User: The target is a DUF2007 domain-containing protein from Lentimicrobium: MKSNSENVPVRIYSGSPWHAALLKSILEDAGIPAFLKDEYIATIAPWNAAPGGYNTTDVMVAGQDFEAGRAIAETFEQNLRNDG

The starting binder is a nanobody: QVKLQESGGGLVQPGGSLRLSCASSVPVSSLVGMGWYRQAPGKQRELVAGILRNGKLYYADSVKGRFTISRDDAKNTVFLQMNSLTTEDTAVYYCNAYLLVSGRLYSYWGQGTQVTVSS

Folding the sequences together gives this model.
Amino acid sequence: MKSNSENVPVRIYSGSPWHAALLKSILEDAGIPAFLKDEYIATIAPWNAAPGGYNTTDVMVAGQDFEAGRAIAETFEQNLRNDG
Amino acid sequence: QVKLQESGGGLVQPGGSLRLSCASSVPVSSLVGMGWYRQAPGKQRELVAGILRNGKLYYADSVKGRFTISRDDAKNTVFLQMNSLTTEDTAVYYCNAYLLVSGRLYSYWGQGTQVTVSS
């Protein structure tokens, strides 16, 4: 039966595969296990060839790590916007 | 501070090839990742290819199958082999590297090298 110790993965970031992989590396250096989940265009349909086309990748952590992971992701997003 | 120096750009005919190099002042194995970006006039800078410290590779869809990123740890250099070039590949190509210090990500850029594909 359902347990209160469930550790369901939650998404803390969505972006390009490259940026998601960078964030995963930061999380792991901080001791937070993370994995990537690809999400090829939010609606994968045969006709969905939006101009420019792109993939998104989600960075997932265990539910217990959501707040810590999200804080790191927010800093990461800010750093990418500023880039120096 | 990480210093990056690109080389290998130039003028090439459509269908031709170029190999870009990005030399790093620090061991490339100490960086979280390195990437090649490009920017054509009036357009946003976009990722072309990236390589993580663990060797995982990433490519923009527009260059998959034509470009290859690689890393030589002994030379502290990252390469971009560009084949089957088209006029759409014309841009300034920038090398970029990421360093993680105490949980904070820092980004470093080279000065760029011009690639022009024209008949």

Where do they meet?

Model: The site is mostly helical, covering target residues P17 to A30 and I72 to D83. Binder framework residues Y37 and L47 meet target W18, while CDR2 covers P17, W18, A21 and L22 and reaches D29. CDR3 lies against L22, I26, D29 and F76, and binder S107 and W109 hydrogen-bond to target D83. Numbering is sequential along each chain, not an antibody scheme. All structures and binding outcomes here are computed, not measured.

User: What do the binder mutations V32->L, I51->M and L105->M do?

Model: Predicted affinity is higher, making this variant the current lead. In CDR1, V32 only grazes target L22 and S25, whereas the longer leucine packs against L22 and I26. In CDR3, M105 keeps the contacts with target I26 and F76 and adds a backbone hydrogen bond to N79. Position 51 in CDR2 skims W18 either way. Fuller nonpolar packing plausibly helps, though no mutation can be credited alone.

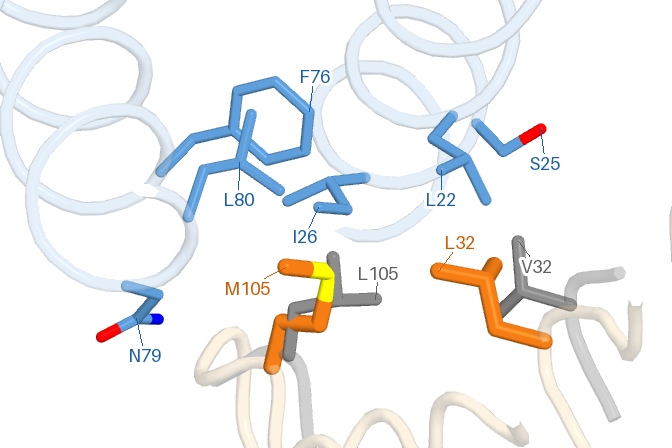
L105->M and V32->L near target L22, I26, F76 and N79, with old side chains gray, new ones orange and target residues blue. In every panel, a dashed line is a polar contact in that particular model; the text goes by what most predictions agree on, which may be fewer bonds.

User: What about L52->Y, R53->Q and S107->I?

Model: This variant ranks lower. In CDR2, Y52 keeps leucine's packing and adds a hydrogen bond to the target's P17 backbone, but neutral Q53 loses arginine's salt bridge to D29. In CDR3, I107 trades a hydrogen bond to target D83 for packing on L80 and D83. Binder Y98 gains a hydrogen bond to W18, while Y58 leaves A21. Losing polar partners for both target aspartates may outweigh the gains.

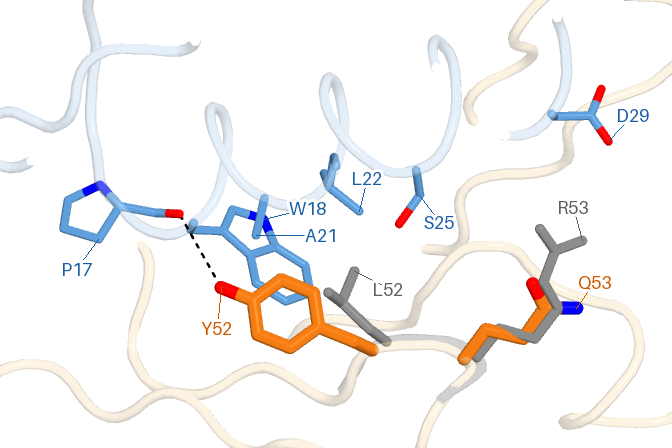
L52->Y and R53->Q near target P17, W18, A21 and D29.

User: And L32->V, M51->I and Y58->V?

Model: Together they are predicted to diminish binding. Positions 32 and 51 revert, loosening the packing of 32 on target L22 and I26. In CDR2, the broad Y58 ring spans target P17, W18 and A21, while valine reaches only W18. Either loss could contribute.

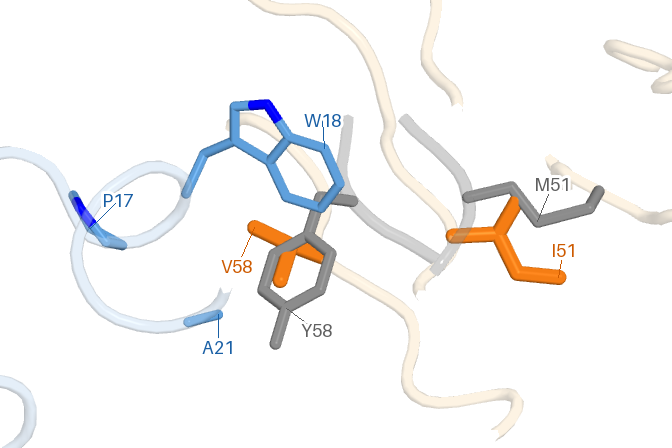
Y58->V and M51->I near target P17, W18 and A21.

User: How does G33->A fare?

Model: It is predicted to be advantageous and joins the current lead. This CDR1 glycine has no stable target contact, but alanine's methyl group packs against target W18. The gain comes even though binder L32 and L52 lose their packing on L22. The methyl probably fills a small space beside the tryptophan, and may also steady the backbone.

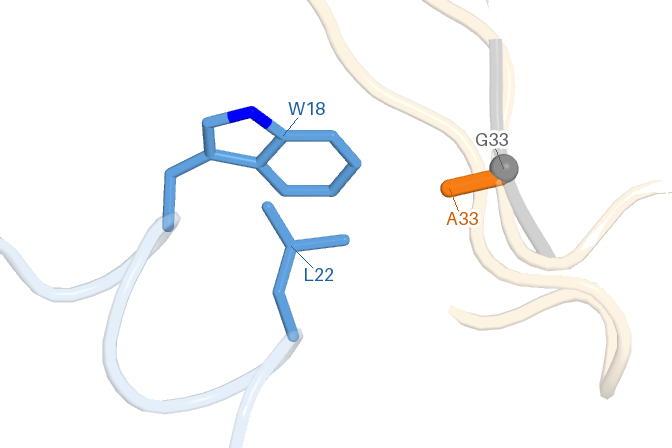
G33->A near target W18 and L22.

User: What happens with L32->I, R53->L and Y58->K?

Model: The variant ranks far lower. It has no reliable modelled pose, so its contacts cannot be read. Leucine cannot replace the R53 salt bridge to target D29, and lysine brings charge to the largely nonpolar P17, W18 and A21 patch, but these are only possible causes.

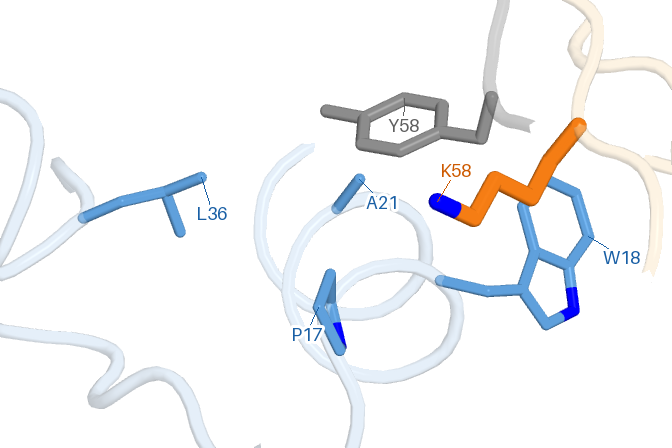
Y58->K near target P17, W18 and A21.

User: And L32->V, Y58->F and Y98->L?

Model: Predicted affinity is much lower. V32 gives up firm packing on target I26. Yet F58 keeps tyrosine's contacts, L98 in CDR3 still packs on target L22, and binder L52 regains L22. The contacts do not explain so large a drop.

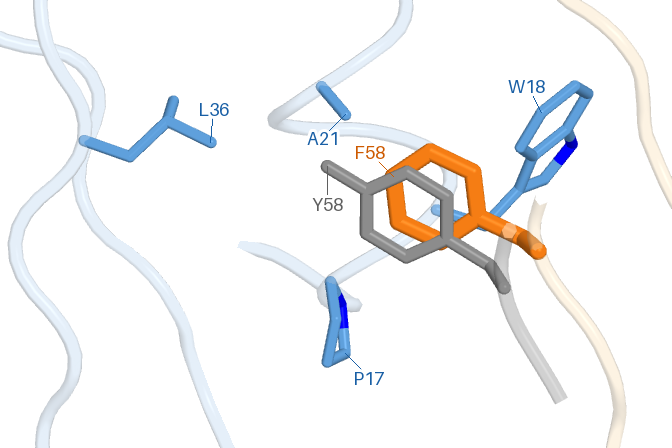
Y58->F near target P17, W18 and A21.

User: What of Y58->E with R104->Y?

Model: The pair is predicted to be tolerated, with little change, and the current lead stays. E58 keeps target W18 but loses P17 and A21. In CDR3, R104 merely brushes target N79, whereas tyrosine packs on T75. Binder L32 and L52 also regain L22. These gains may offset a loss at 58.

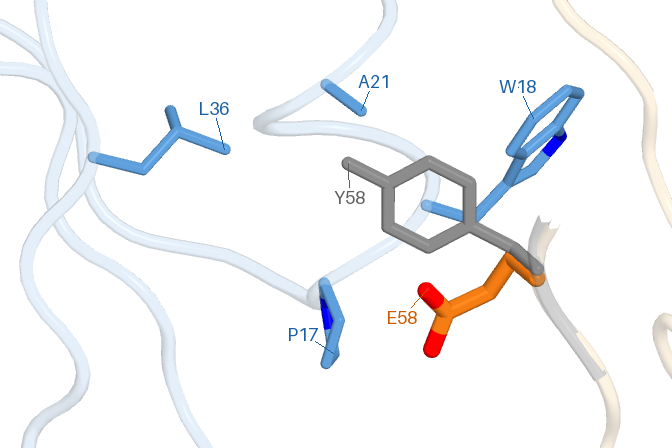
Y58->E near target P17, W18 and A21.

User: What does Y98->H do alone?

Model: It ranks about level and is not carried forward. Histidine packs on target L22 as tyrosine does, so a smaller, more polar ring seems sufficient here.

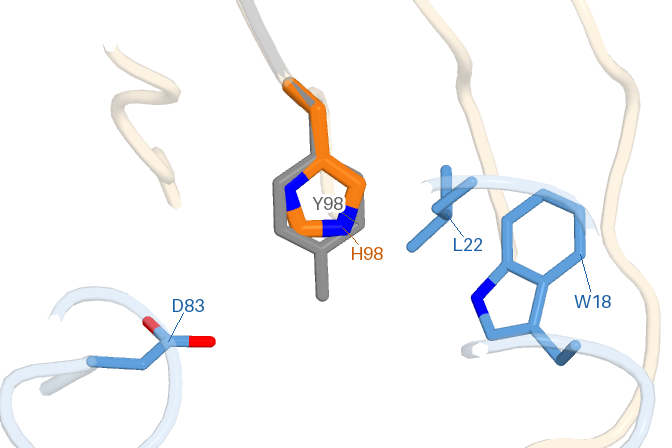
Y98->H near target W18, L22 and D83.

User: How about R53->K and Y58->W?

Model: They are predicted to be strongly damaging. Lysine keeps the positive charge but makes no lasting target contact, suggesting that D29 favors arginine's reach and forked tip. W58, despite its size, packs only on target W18. Binder Y37 loses its hydrogen bond to W18 and M105 leaves I26, although L32 and L52 regain L22. The bulkier ring may disturb the fit.

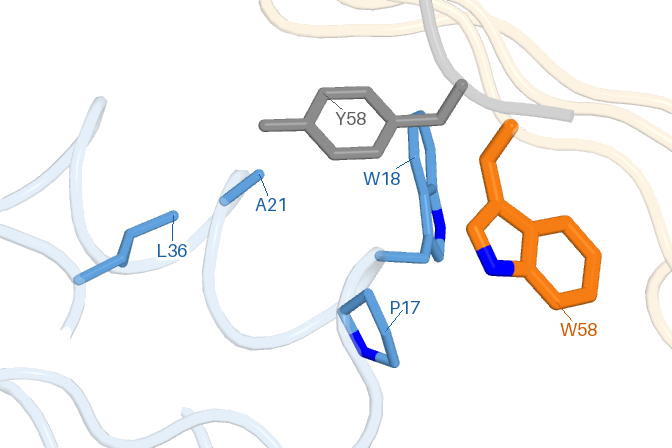
Y58->W near target P17, W18 and A21.

User: And L32->A, L52->I and R104->P?

Model: This combination ranks much lower. Small A32 loses target I26 and hardly reaches L22. I52 keeps W18 and A21 and adds L22, while P104 loses arginine's faint contact with N79. Reduced packing at 32 is a plausible cost, and proline might also distort CDR3.

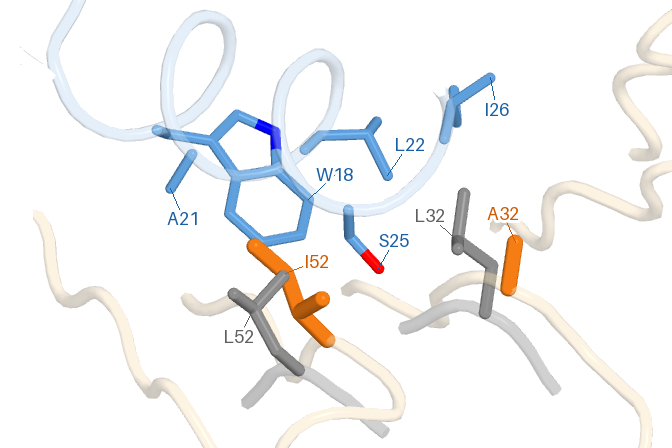
L52->I and L32->A near target W18, A21, L22 and I26.

User: What comes of G103->L and R104->Y?

Model: They are predicted to boost binding, and both enter the current lead. In CDR3, G103 has no persistent contact, while leucine packs on nonpolar target A30 and I72. Y104 lies against T75 and N79 and hydrogen-bonds to N79, using both ring and polar groups. Binder M105 gains target L80, and L32 and L52 regain L22. The wider interface probably explains the gain, though neither mutation is isolated.

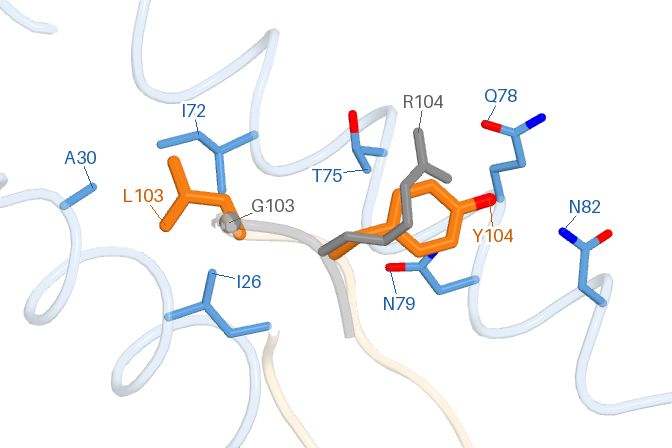
R104->Y and G103->L near target A30, I72, T75 and N79.

User: What about L100->R and Y104->T?

Model: Predicted affinity is far lower. In CDR3, R100 keeps leucine's packing on target I26 and D29 and adds a salt bridge to D29. Short T104, however, loses the hydrogen bond and only skims T75 and N79. Binder M105 loses packing on N79 and L80, and L52 on L22. The salt bridge apparently cannot compensate, and charge beside I26 may itself be costly.

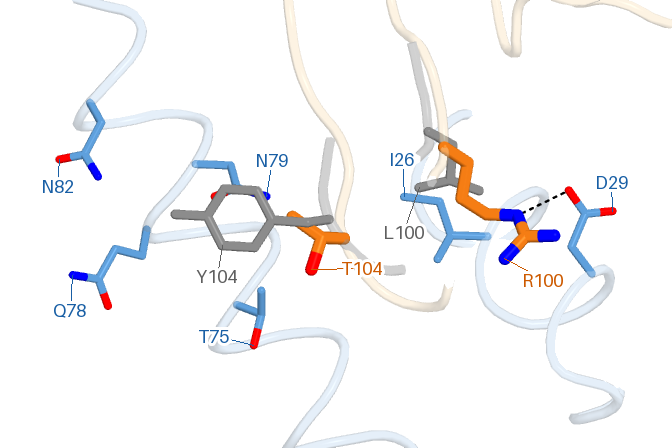
L100->R and Y104->T near target I26, D29, T75 and N79.

User: And M51->I with Y98->H?

Model: Predicted binding is essentially unchanged, so the current lead stands. Either residue at 51 only grazes target W18. H98 keeps L22 but lacks the hydrogen bond to target D83 that Y98 makes in this lead. Binder L32 shifts from L22 to S25, L52 leaves L22 and M105 leaves L80, all at little apparent cost.

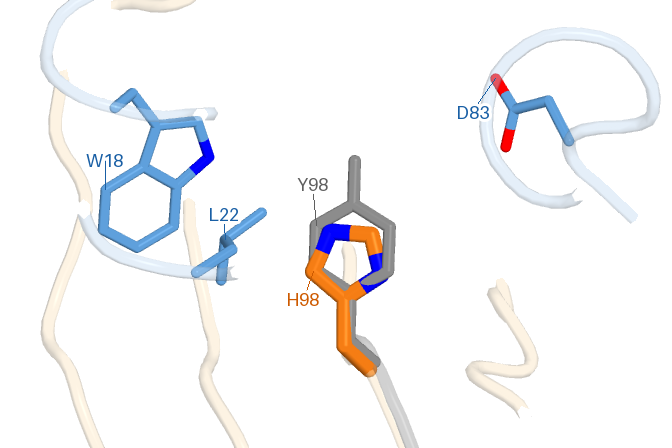
Y98->H near target W18, L22 and D83.

User: How do G50->D, Y58->P and Y104->F fare?

Model: They are predicted to be severely damaging. No trustworthy pose emerges, so any explanation is tentative. G50 in CDR2 sits next to target W18, where aspartate would add bulk and charge. Proline removes the aromatic ring at 58 and constrains the backbone, and F104 lacks the hydroxyl that could bond to target N79.

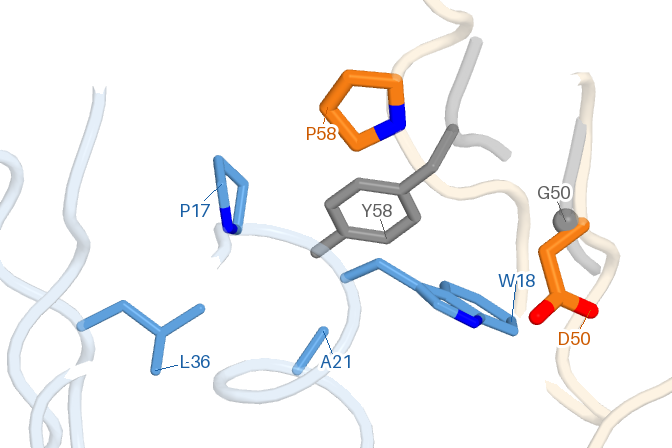
Y58->P and G50->D near target P17, W18 and A21, with the variant superimposed on the earlier design's pose.

User: What about L32->H and Y104->R?

Model: The variant ranks far below the current lead. H32 packs on and hydrogen-bonds to target S25, abandoning nonpolar L22 and I26. R104 loses N79 and only brushes T75. Binder M105 also loses packing on L80, and S107 on D83. The new polar contact seems a poor exchange for so much packing.

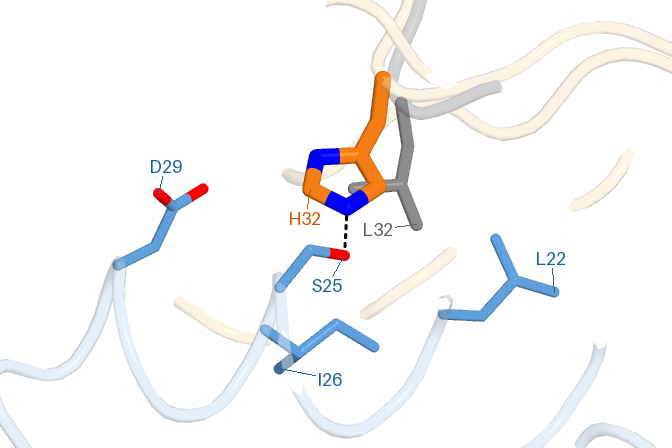
L32->H near target L22, S25 and I26.

User: And Y98->H alone on this lead?

Model: It is predicted to be tolerated, ranking about the same, and the lead keeps Y98. Histidine holds target L22 but drops the hydrogen bond to D83, and binder L32 loses L22. That hydrogen bond therefore looks dispensable.

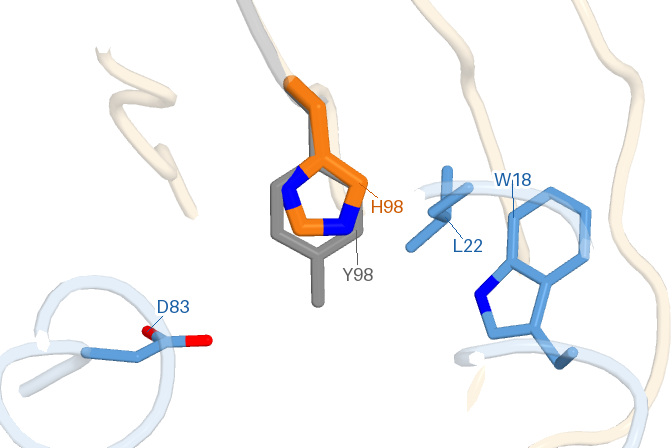
Y98->H near target W18, L22 and D83.

User: What do G50->P, Y58->H and Y98->F do?

Model: They are predicted to diminish binding sharply. P50 packs on target W18 more than glycine does, but H58 loses P17, and F98 keeps L22 without bonding to D83. Binder M105 loses packing on I26, and W109 on D83. Since the bond from 98 seems optional, the CDR2 mutations are likelier causes, perhaps through backbone strain or reduced coverage.

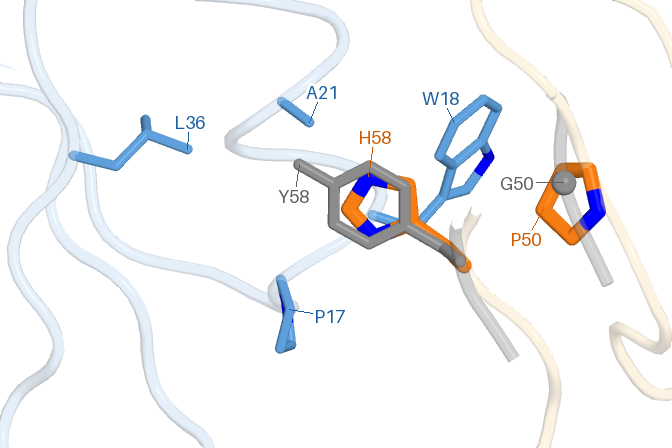
Y58->H and G50->P near target P17, W18 and A21.

User: And Y58->I, Y98->H and M105->L?

Model: Predicted affinity is much lower. I58 retains only target W18. L105 keeps I26, F76 and N79 but loses L80 and the backbone hydrogen bond to N79. H98 again lacks the D83 bond, while binder L32 loses packing on L22 and W109 on D83. Because Y98->H alone is neutral, positions 58 and 105 are the likelier culprits.

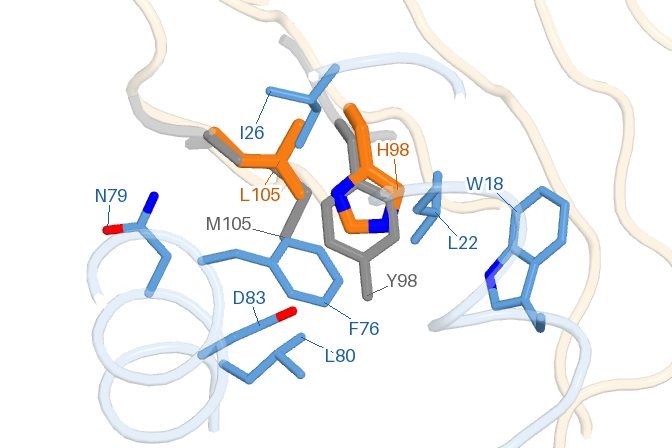
M105->L and Y98->H near target L22, I26, F76, N79, L80 and D83.

User: Which design is best overall?

Model: The current lead, carrying V32->L, G33->A, I51->M, G103->L, R104->Y and L105->M, ranks far above the start and has a confidently predicted interface.

Its sequence is: QVKLQESGGGLVQPGGSLRLSCASSVPVSSLLAMGWYRQAPGKQRELVAGMLRNGKLYYADSVKGRFTISRDDAKNTVFLQMNSLTTEDTAVYYCNAYLLVSLYMYSYWGQGTQVTVSS

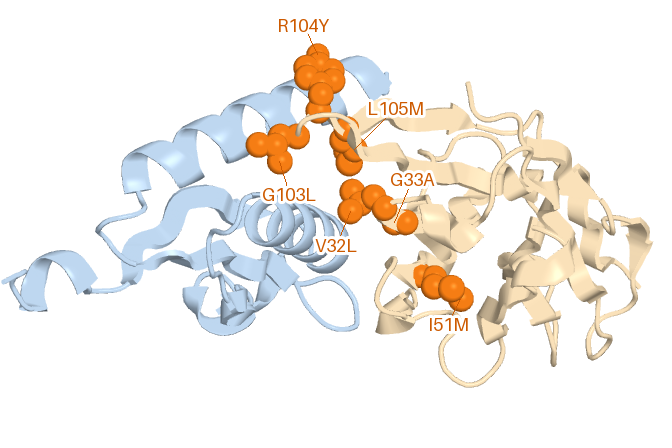
The final complex, with the target pale blue, the binder pale orange and side chains differing from the start as orange spheres.

User: What does this target want from a binder?

Model: The predictions favor broad nonpolar packing supported by well-placed polar contacts. Target W18 is surrounded by binder A33, Y37, L47, L52 and Y58, and the small alanine at 33 is the only gain isolated to one mutation. Tyrosine at 58 also covers P17 and A21. Every variant replacing it ranks lower except the one pairing glutamate with R104->Y, though all carry other mutations.

Leucines at 32 and 100 cover target I26, and arginine at 53 pairs with D29. CDR3 does best with leucine at 103 against A30 and I72, tyrosine at 104 against T75 and N79, and flexible methionine at 105 against I26, F76, N79 and L80. S107 and W109 supply hydrogen bonds to D83. There is some freedom at 51, which accepts isoleucine, and at 98, which accepts histidine.

With the caveat that these mutations come in combinations, the predictions argue against small or polar residues at 32, aspartate or proline at 50, replacing R53 even with lysine, and giving up the tyrosines at 58 and 104. They also disfavor trading established packing for a new hydrogen bond or salt bridge.